The target is a phage protein from Eubacterium: MAEQKIHDINKVKVDGVEVSISKARLEDIETIEAMSDMQAGDALAIIPLFRKLFGDDYTRIKTELKGDNETLSIEKMSEWFGAVLEELGAKN

The starting binder is a nanobody, numbered sequentially along its chain: QVQLQESGGGLVQAGGSLRLSCAGSGRTSSIFIMAWFRQAPGKEREFVSSILQFGGHTVYRDSVKGRFTIARDNAANAVYLQMNSLKPEDTAVYYCAAFILRGFRYYWGQGTQVTVSS

Computed backbone of the complex, before any changes:
């Protein structure tokens, strides 16, 4: 398989919500710690993962995903995140 | 739905090596984490290693660091666990698992037996 170049910052837009995911944040030790906690069965460790991965965009992303609704569920945010990863080609 | 199939288990003497494989089929683009867990008789299933589908970052249980290596083949939708310097305490059924953000849960393979004789 041919090697593809990986950018330091990856931008995608899903359901009208744009996100930038940097390689540096993916490699951050606290991101990896949140992943390890999820792996140990603490599914709510996805919340610190979102905070680390999205940084200053986290509040904006939540607001935009929430839209006119009173609440934003973890399932909706997680499904949106899954679609973001699909657009980024994470399955490669 | 994601379907996972493990292979590569078997009987090996202490100090030996095995390479486990896990092939995924179905909607594999929704997988967030590919992981290996193991379960010895009478014990709880325990984490062994995982790899993040985006970026390829790996995590290992402390007791296998330096001996086991997880790797991904994106073209084949597969993940591997290279197990070196095997010890009798590594004897277990090894399960491939995929954490999928839709549904917020792990999906599991059927497991493959690894037996390490002293």
């Amino acid at each position: 398989m041919a090697e593809q170049k990986i950018h330091d910052i990856n931008k995608v837009k899903v359901d009208g919500v744009e996100v930038s995911i940097s390689k540096a944040r993916l490699e951050d030790i606290e991101t990896i710690e949140a992943m390890s906690d999820m792996q140990a069965g603490d599914a709510l460790a996805i919340i610190p993962l979102f905070r680390k991965l999205f940084g200053d965009d986290y509040t904006r992303i939540k607001t935009e995903l929430k839209g006119d609704n009173e609440t934003l569920s973890i399932e909706k945010m997680s499904e949106w995140f899954g679609a973001v990863l699909e657009e980024l080609g994470a399955k490669n | 739905q994601v379907q996972l199939q493990e292979s590569g288990g078997g009987l090996v003497q202490a100090g030996g090596s095995l390479r486990l494989s896990c092939a995924g089929s179905g909607r594999t683009s929704s997988i967030f984490i590919m992981a290996w867990f193991r379960q010895a008789p009478g014990k709880e299933r325990e984490f062994v290693s995982s790899i993040l589908q985006f970026g390829g970052h790996t995590v290992y249980r402390d007791s296998v660091k330096g001996r086991f290596t997880i790797a991904r083949d994106n073209a084949a939708n597969a993940v591997y666990l290279q197990m070196n310097s095997l010890k009798p305490e590594d004897t277990a059924v090894y399960y491939c698992a995929a954490f999928i953000l839709r549904g917020f849960r792990y999906y599991w393979g059927q497991g493959t037996q690894v037996t390490v004789s002293s």

All structures and binding changes described here are predictions from a computational model, not experimental observations.

Does binding go up, go down or stay flat with F32A, in the binder's CDR1 loop? Down, the model predicts. The swap reduces a large aromatic side chain to a methyl group, which may remove useful hydrophobic surface. Neither the start nor the mutant can be placed reliably on the target, so contacts cannot confirm that reading. The starting sequence remains the working design.

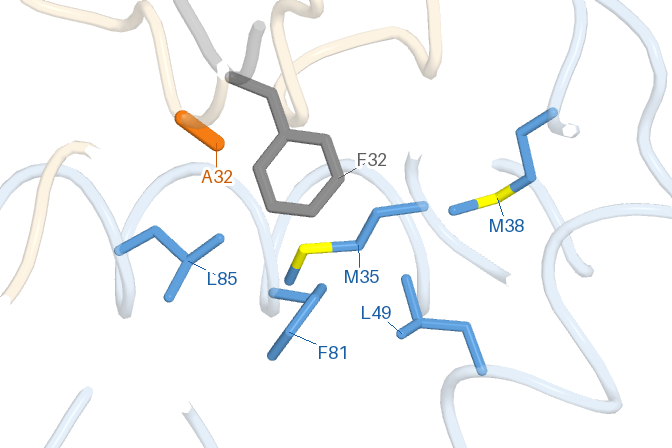
F32A is shown with the old side chain in gray, the new one in orange, and target residues M35, M38, L49, F81 and L85 in blue. These views use one predicted model apiece and draw its polar contacts as dashes; the description keeps to bonds found in a majority of the models.

Suppose you are deciding whether to order a mutant with I31V in CDR1 and G55L in CDR2: does it bind better or worse? Better; predicted binding improves, and the binder now has a credible pose. V31 makes no lasting contact, while L55 lies against target L26 and M35. Leucine offers these greasy residues a side chain that glycine lacks, a plausible source of the gain, though the swaps are not tested separately. Both enter the working design.

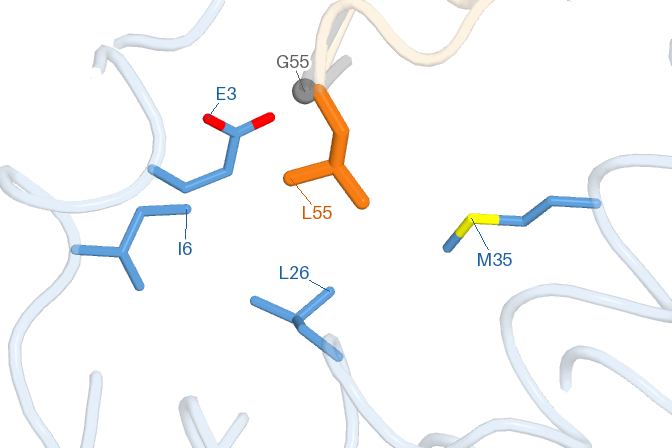
G55L is shown near target E3, I6, L26 and M35, with the old binder overlaid on the new pose.

What would you expect from F99Y, in CDR3? Expect much weaker binding. In the working design, F99 rests on target M38 and A43, whereas the mutant has no dependable pose. Tyrosine adds only a hydroxyl, which suggests that this nonpolar spot lacks either the room or a hydrogen-bond partner for it. F99 stays.

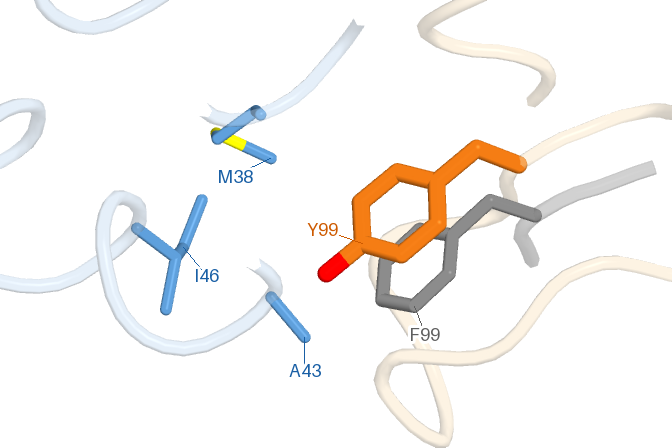
F99Y is shown beside target M38, A43 and I46.

Might F32Q, in CDR1, make this a weaker binder? Yes, a far weaker one by prediction. The binder's F32 sits among target M38, F81 and L85, and with glutamine the model no longer settles on a placement. A polar amide is probably a poor partner for that hydrophobic cluster. Together with the alanine result, this suggests a need for both bulk and nonpolar character, and F32 is retained.

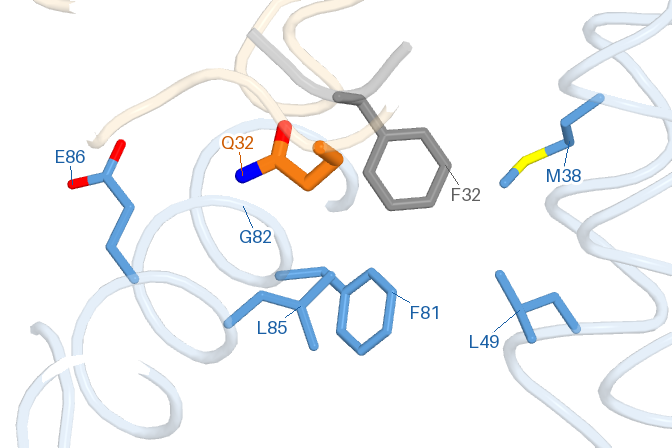
F32Q is shown among target residues including M38, L49, F81 and L85.

Does combining I33S in CDR1 with L101N in CDR3 favour or disfavour binding? It strongly disfavours predicted binding. Beforehand, I33 meets target M38 and Q39, and L101 covers target S78, F81 and G82 along a helix. Afterwards the pose is uncertain. Both swaps trade hydrophobic packing surface for a polar group, so either could be responsible, and neither is kept.

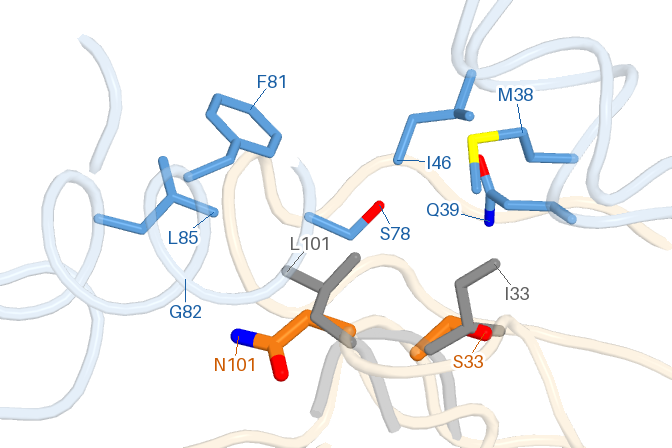
L101N and I33S are shown near target M38, Q39, S78, F81 and G82, with the mutant overlaid on the earlier pose.

Up, down or flat: where does F54M, in CDR2, take binding? Down, in the model. The F54 ring contacts target L26, L85 and L88, while the methionine mutant cannot be positioned with confidence. Methionine is hydrophobic too, so these leucines may prefer a broad, rigid ring to a flexible chain. The working design keeps F54.

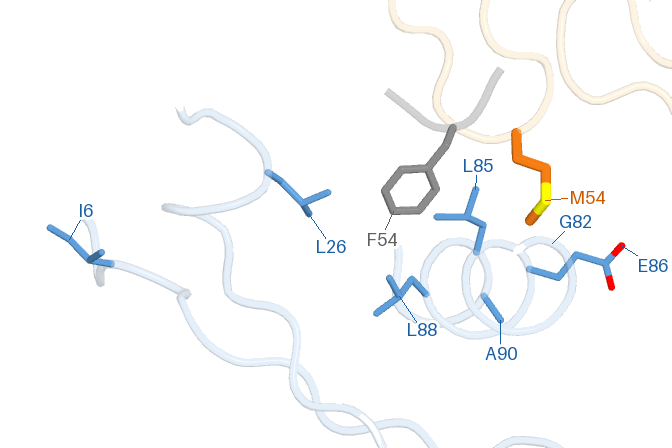
F54M is shown with target residues including I6, L26, L85 and L88.

If you ordered the CDR1 mutant carrying S30G and I33F, would it bind better or worse than the working design? Better; computed binding improves. S30 only grazes target E86, but G30 hydrogen-bonds to it through the backbone, while the binder's S29 loses its own bond to that glutamate. F33 meets target M38 and Q39, as isoleucine does. Glycine's backbone freedom, the ring's wider face or both may help. The pair is carried forward.

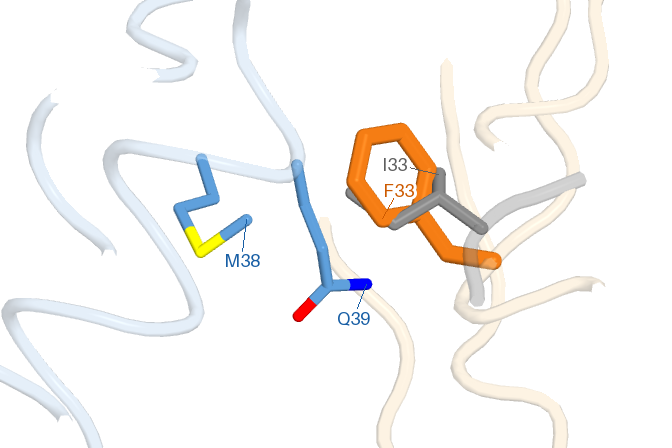
I33F is shown against target M38 and Q39.

What should happen if F54I is applied to CDR2? Expect weaker binding. In the current working design, F54 reaches target Q4, I6, L85 and L88. Isoleucine holds on to L85 and L88 alone, and the hydrogen bond from binder H57 to target S36 also disappears. The shorter, branched side chain seems unable to span the patch, and the swap is dropped.

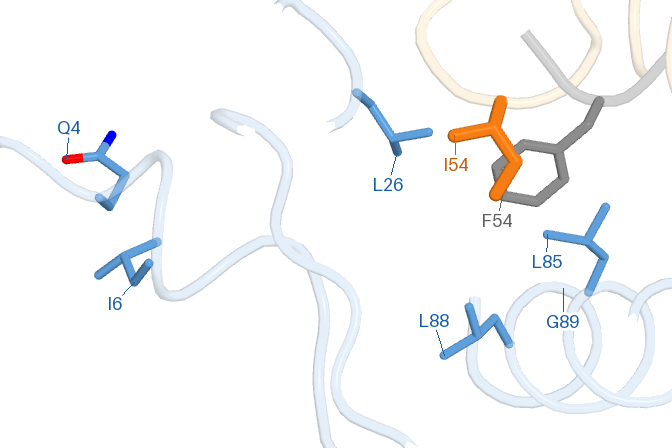
F54I is shown with target residues including Q4, I6, L85 and L88.

Would S29M in CDR1, together with S50T in CDR2, weaken the binder? Yes, it is predicted to bind far more weakly. S29 only brushes target E86, but S50 both nestles against target Q39 and hydrogen-bonds to it. The mutant has no trustworthy pose. Threonine keeps the hydroxyl, yet its extra methyl might crowd that close fit, although the methionine could also be at fault. Both serines stay.

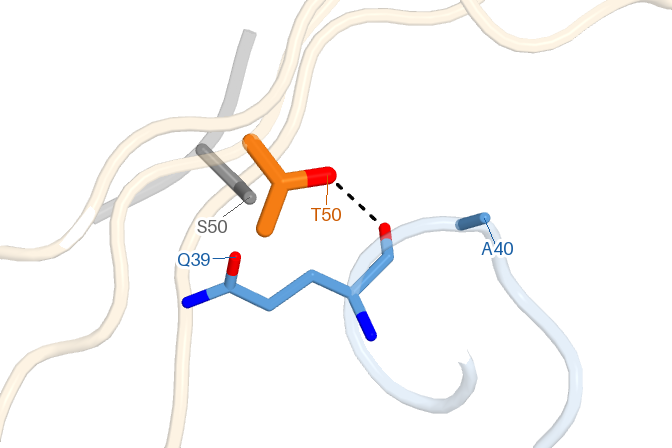
S50T is shown next to target Q39 and A40.

Is binding favoured or disfavoured by L52F, in CDR2? Disfavoured, according to the model. L52 touches target M35 and Q39, whereas phenylalanine keeps only M35, and the binder's L55 loses its own contact with that methionine. The ring may be too bulky here, disturbing its neighbours without finding new partners. It is not adopted.

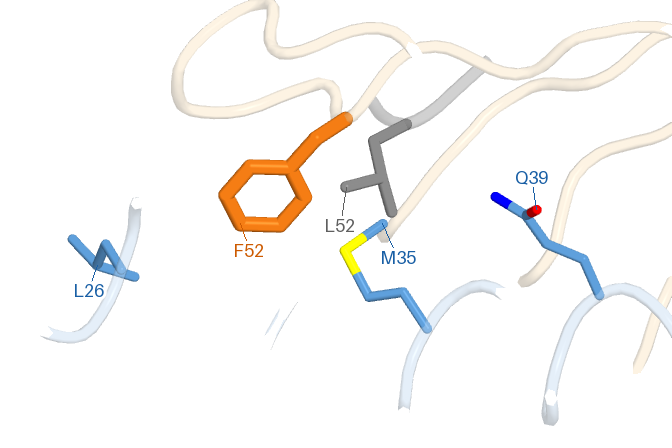
L52F is shown with target L26, M35 and Q39.

Is binding up, down or flat with F54Y in CDR2 and F104N in CDR3? Sharply down, the model predicts. Y54 keeps target L85 but trades Q4, I6 and L88 for E86 and G89, perhaps to accommodate its hydroxyl. F104 fits against target A43, I46, I74 and E75, while the small, polar N104 merely skims I46, I74 and S78. Hydrophobic packing suffers at both sites, so the blame cannot be assigned, and both swaps are discarded.

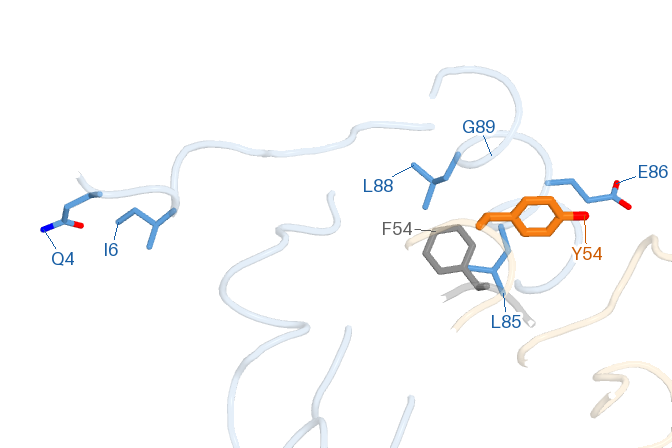
F54Y is shown among target Q4, I6, L85, E86, L88 and G89.

Before ordering F104Y on its own, would you bet on better or worse binding? Worse; predicted binding drops. In CDR3, the tyrosine keeps target A43, I46 and I74, loses E75, adds M38 and S78, and hydrogen-bonds to the backbone of A43. These contacts do not explain the decline. One possibility is that stripping water from the hydroxyl costs more than the new bond repays. F104 remains.

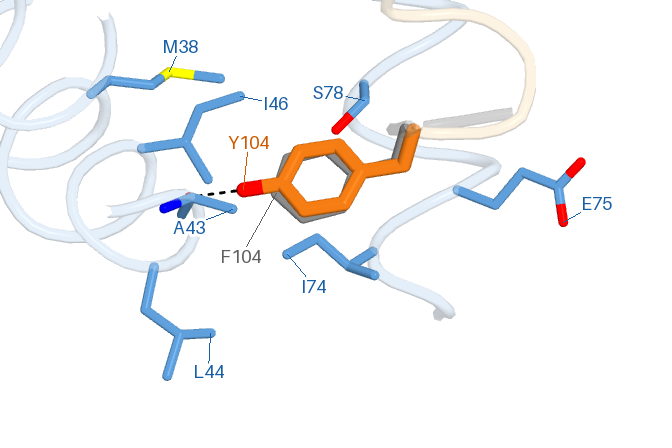
F104Y is shown with target residues including M38, A43, I46, I74, E75 and S78.

What would you expect of F33H in CDR1 plus L52P in CDR2? Weaker binding is likely. Both new residues still meet target Q39, but H33 loses target M38 and P52 loses target M35. Binder Y106 gains target G41, while binder F32, F54 and H57 part from target F81, L88 and S36, respectively. A more polar ring, a backbone constrained by proline or both may shift the wider interface. Neither swap is kept.

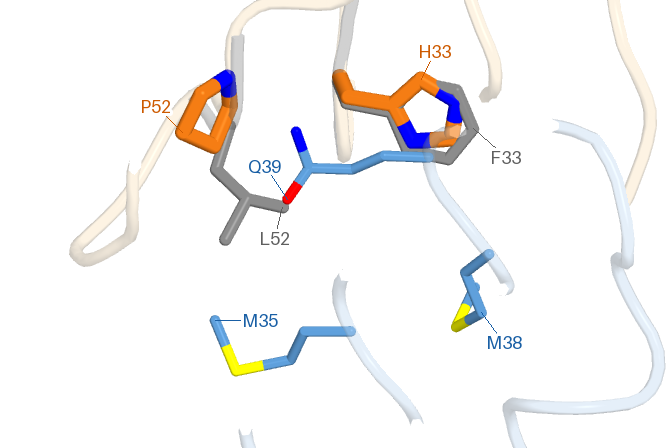
F33H and L52P are shown beside target M35, M38 and Q39.

Could F54V in CDR2 with F99L in CDR3 give a weaker binder? Yes, a much weaker one in the model. F54 spans target Q4, I6, L85 and L88, and F99 covers target M38 and A43, but without these rings no reliable pose emerges. Both replacements are nonpolar, so size and shape probably matter at one or both sites. The phenylalanines stay.

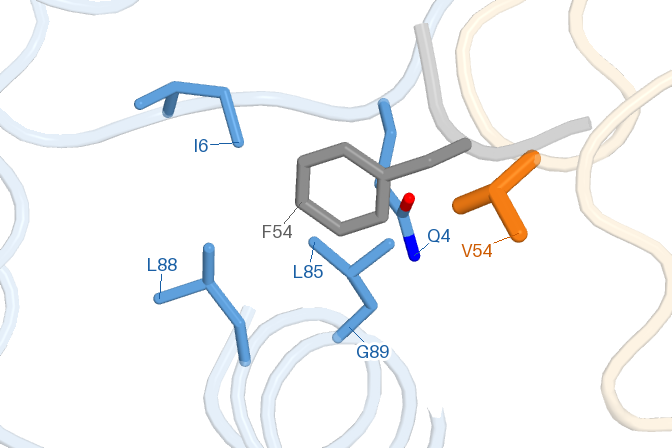
F54V is shown near target Q4, I6, L85, L88 and G89, with the mutant overlaid on the earlier pose.

Do L55G in CDR2 and G103N in CDR3 together favour or disfavour binding? They heavily disfavour computed binding. Returning to glycine at 55 removes the contact with target M35, and N103, like G103, hardly reaches target E75. Binder F32 and F54 also lose target F81 and L88, respectively. The result fits a supporting role for L55, but replacing G103 could also strain its loop. The working design is unchanged.

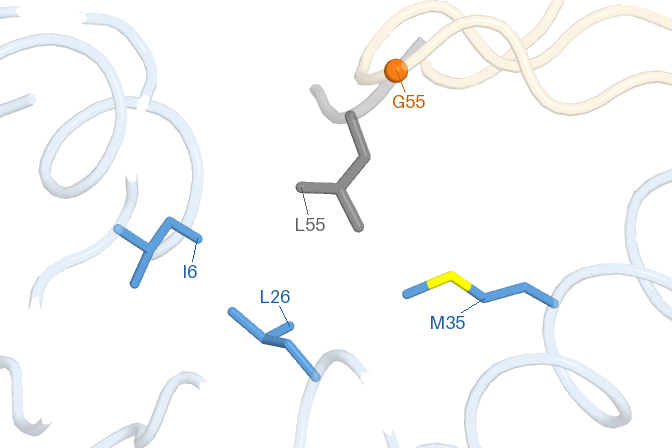
L55G is shown with target I6, L26 and M35.

Up, down or flat for F33L in CDR1 combined with Y106W in CDR3? Far down, by prediction. L33 keeps target Q39 but loses M38, and binder H57 no longer hydrogen-bonds to target S36. Y106 lightly touches target M38, Q39 and G41, and the larger tryptophan only grazes M38 and G41. Leucine may fit poorly, or tryptophan may add bulk with no useful packing. Both are set aside.

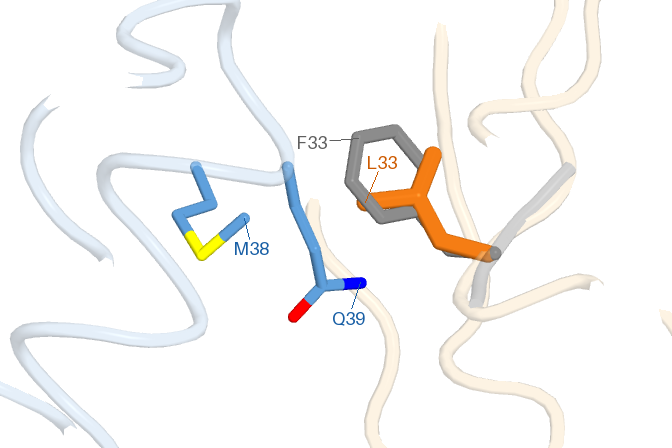
F33L is shown against target M38 and Q39.

If you were weighing an order for L52A, in CDR2, would you anticipate better or worse binding? Better; modelled binding improves. Alanine only brushes target M35 and Q39, where leucine presses against both. Binder L55 also loses target M35, but binder F32 now reaches it. Trimming position 52 may let that ring settle in, a reading consistent with the setback from bulky phenylalanine. Proline is small too, but it restricts the backbone and comes paired with another swap. A52 joins the working design.

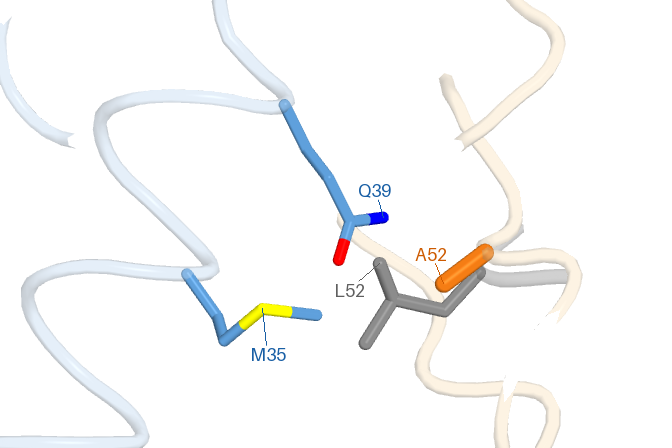
L52A is shown beside target M35 and Q39.

What would you expect if F54I in CDR2 and G103N in CDR3 were applied to this design? Expect weaker binding. F54 now contacts target L26, L85 and L88, of which isoleucine retains only L85. N103 loses the faint touch that glycine makes with target E75. The earlier decline with F54I alone points to the missing ring, though asparagine may contribute. Neither swap is carried forward.

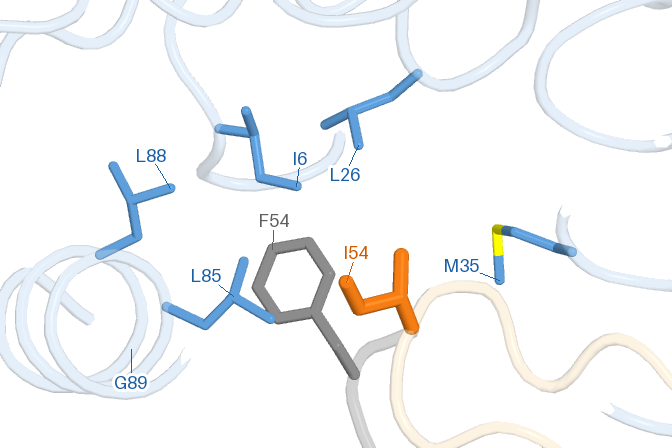
F54I is shown among target I6, L26, M35, L85, L88 and G89.

The best design overall carries S30G, I31V, I33F, L52A and G55L, and is predicted to bind far better than the start: QVQLQESGGGLVQAGGSLRLSCAGSGRTSGVFFMAWFRQAPGKEREFVSSIAQFLGHTVYRDSVKGRFTIARDNAANAVYLQMNSLKPEDTAVYYCAAFILRGFRYYWGQGTQVTVSS

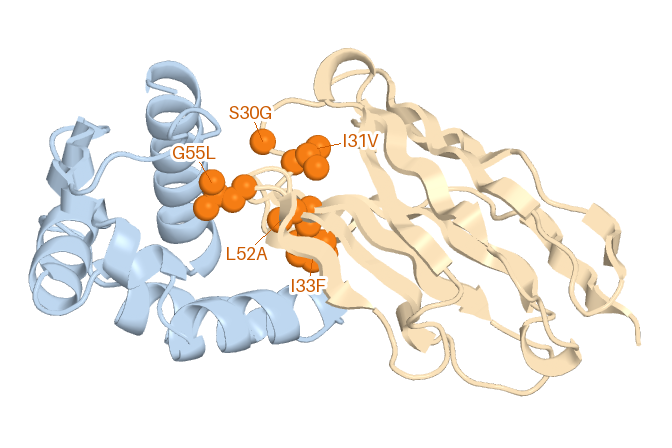
The whole final complex is shown with the target in pale blue, the binder in pale orange, and the side chains that differ from the start as orange spheres.

What, then, does this target want from a binder? The predictions, with moderate confidence in the final interface, favour phenylalanine rings spread across its hydrophobic helical surface. Binder F32 lies among target M35, M38, L49, F81 and L85, and F54 covers target L26, L85 and L88. In CDR3, F99 meets target M38 and A43, and F104 meets target A43, I46, I74 and E75. Further nonpolar packing comes from F33 on target M38 and Q39, L55 on target I6, and L101 on target S78, F81 and G82, though no mutant isolates their contributions.

Around this core, the modelled interface uses well-placed polar groups. The binder's small S50 and the backbone of H57 hydrogen-bond to target Q39, which binder V59 and framework residue F47 also flank. H57 bonds to target S36 as well, and binder R102 forms a salt bridge with target E79.

The predictions favour keeping binder position 52 as small as alanine, apparently to leave room for its neighbours. They argue against a small or polar residue at 32, against aliphatic or flexible substitutes for the ring at 54, and against adding a hydroxyl at 99 or 104, even where it makes a new hydrogen bond.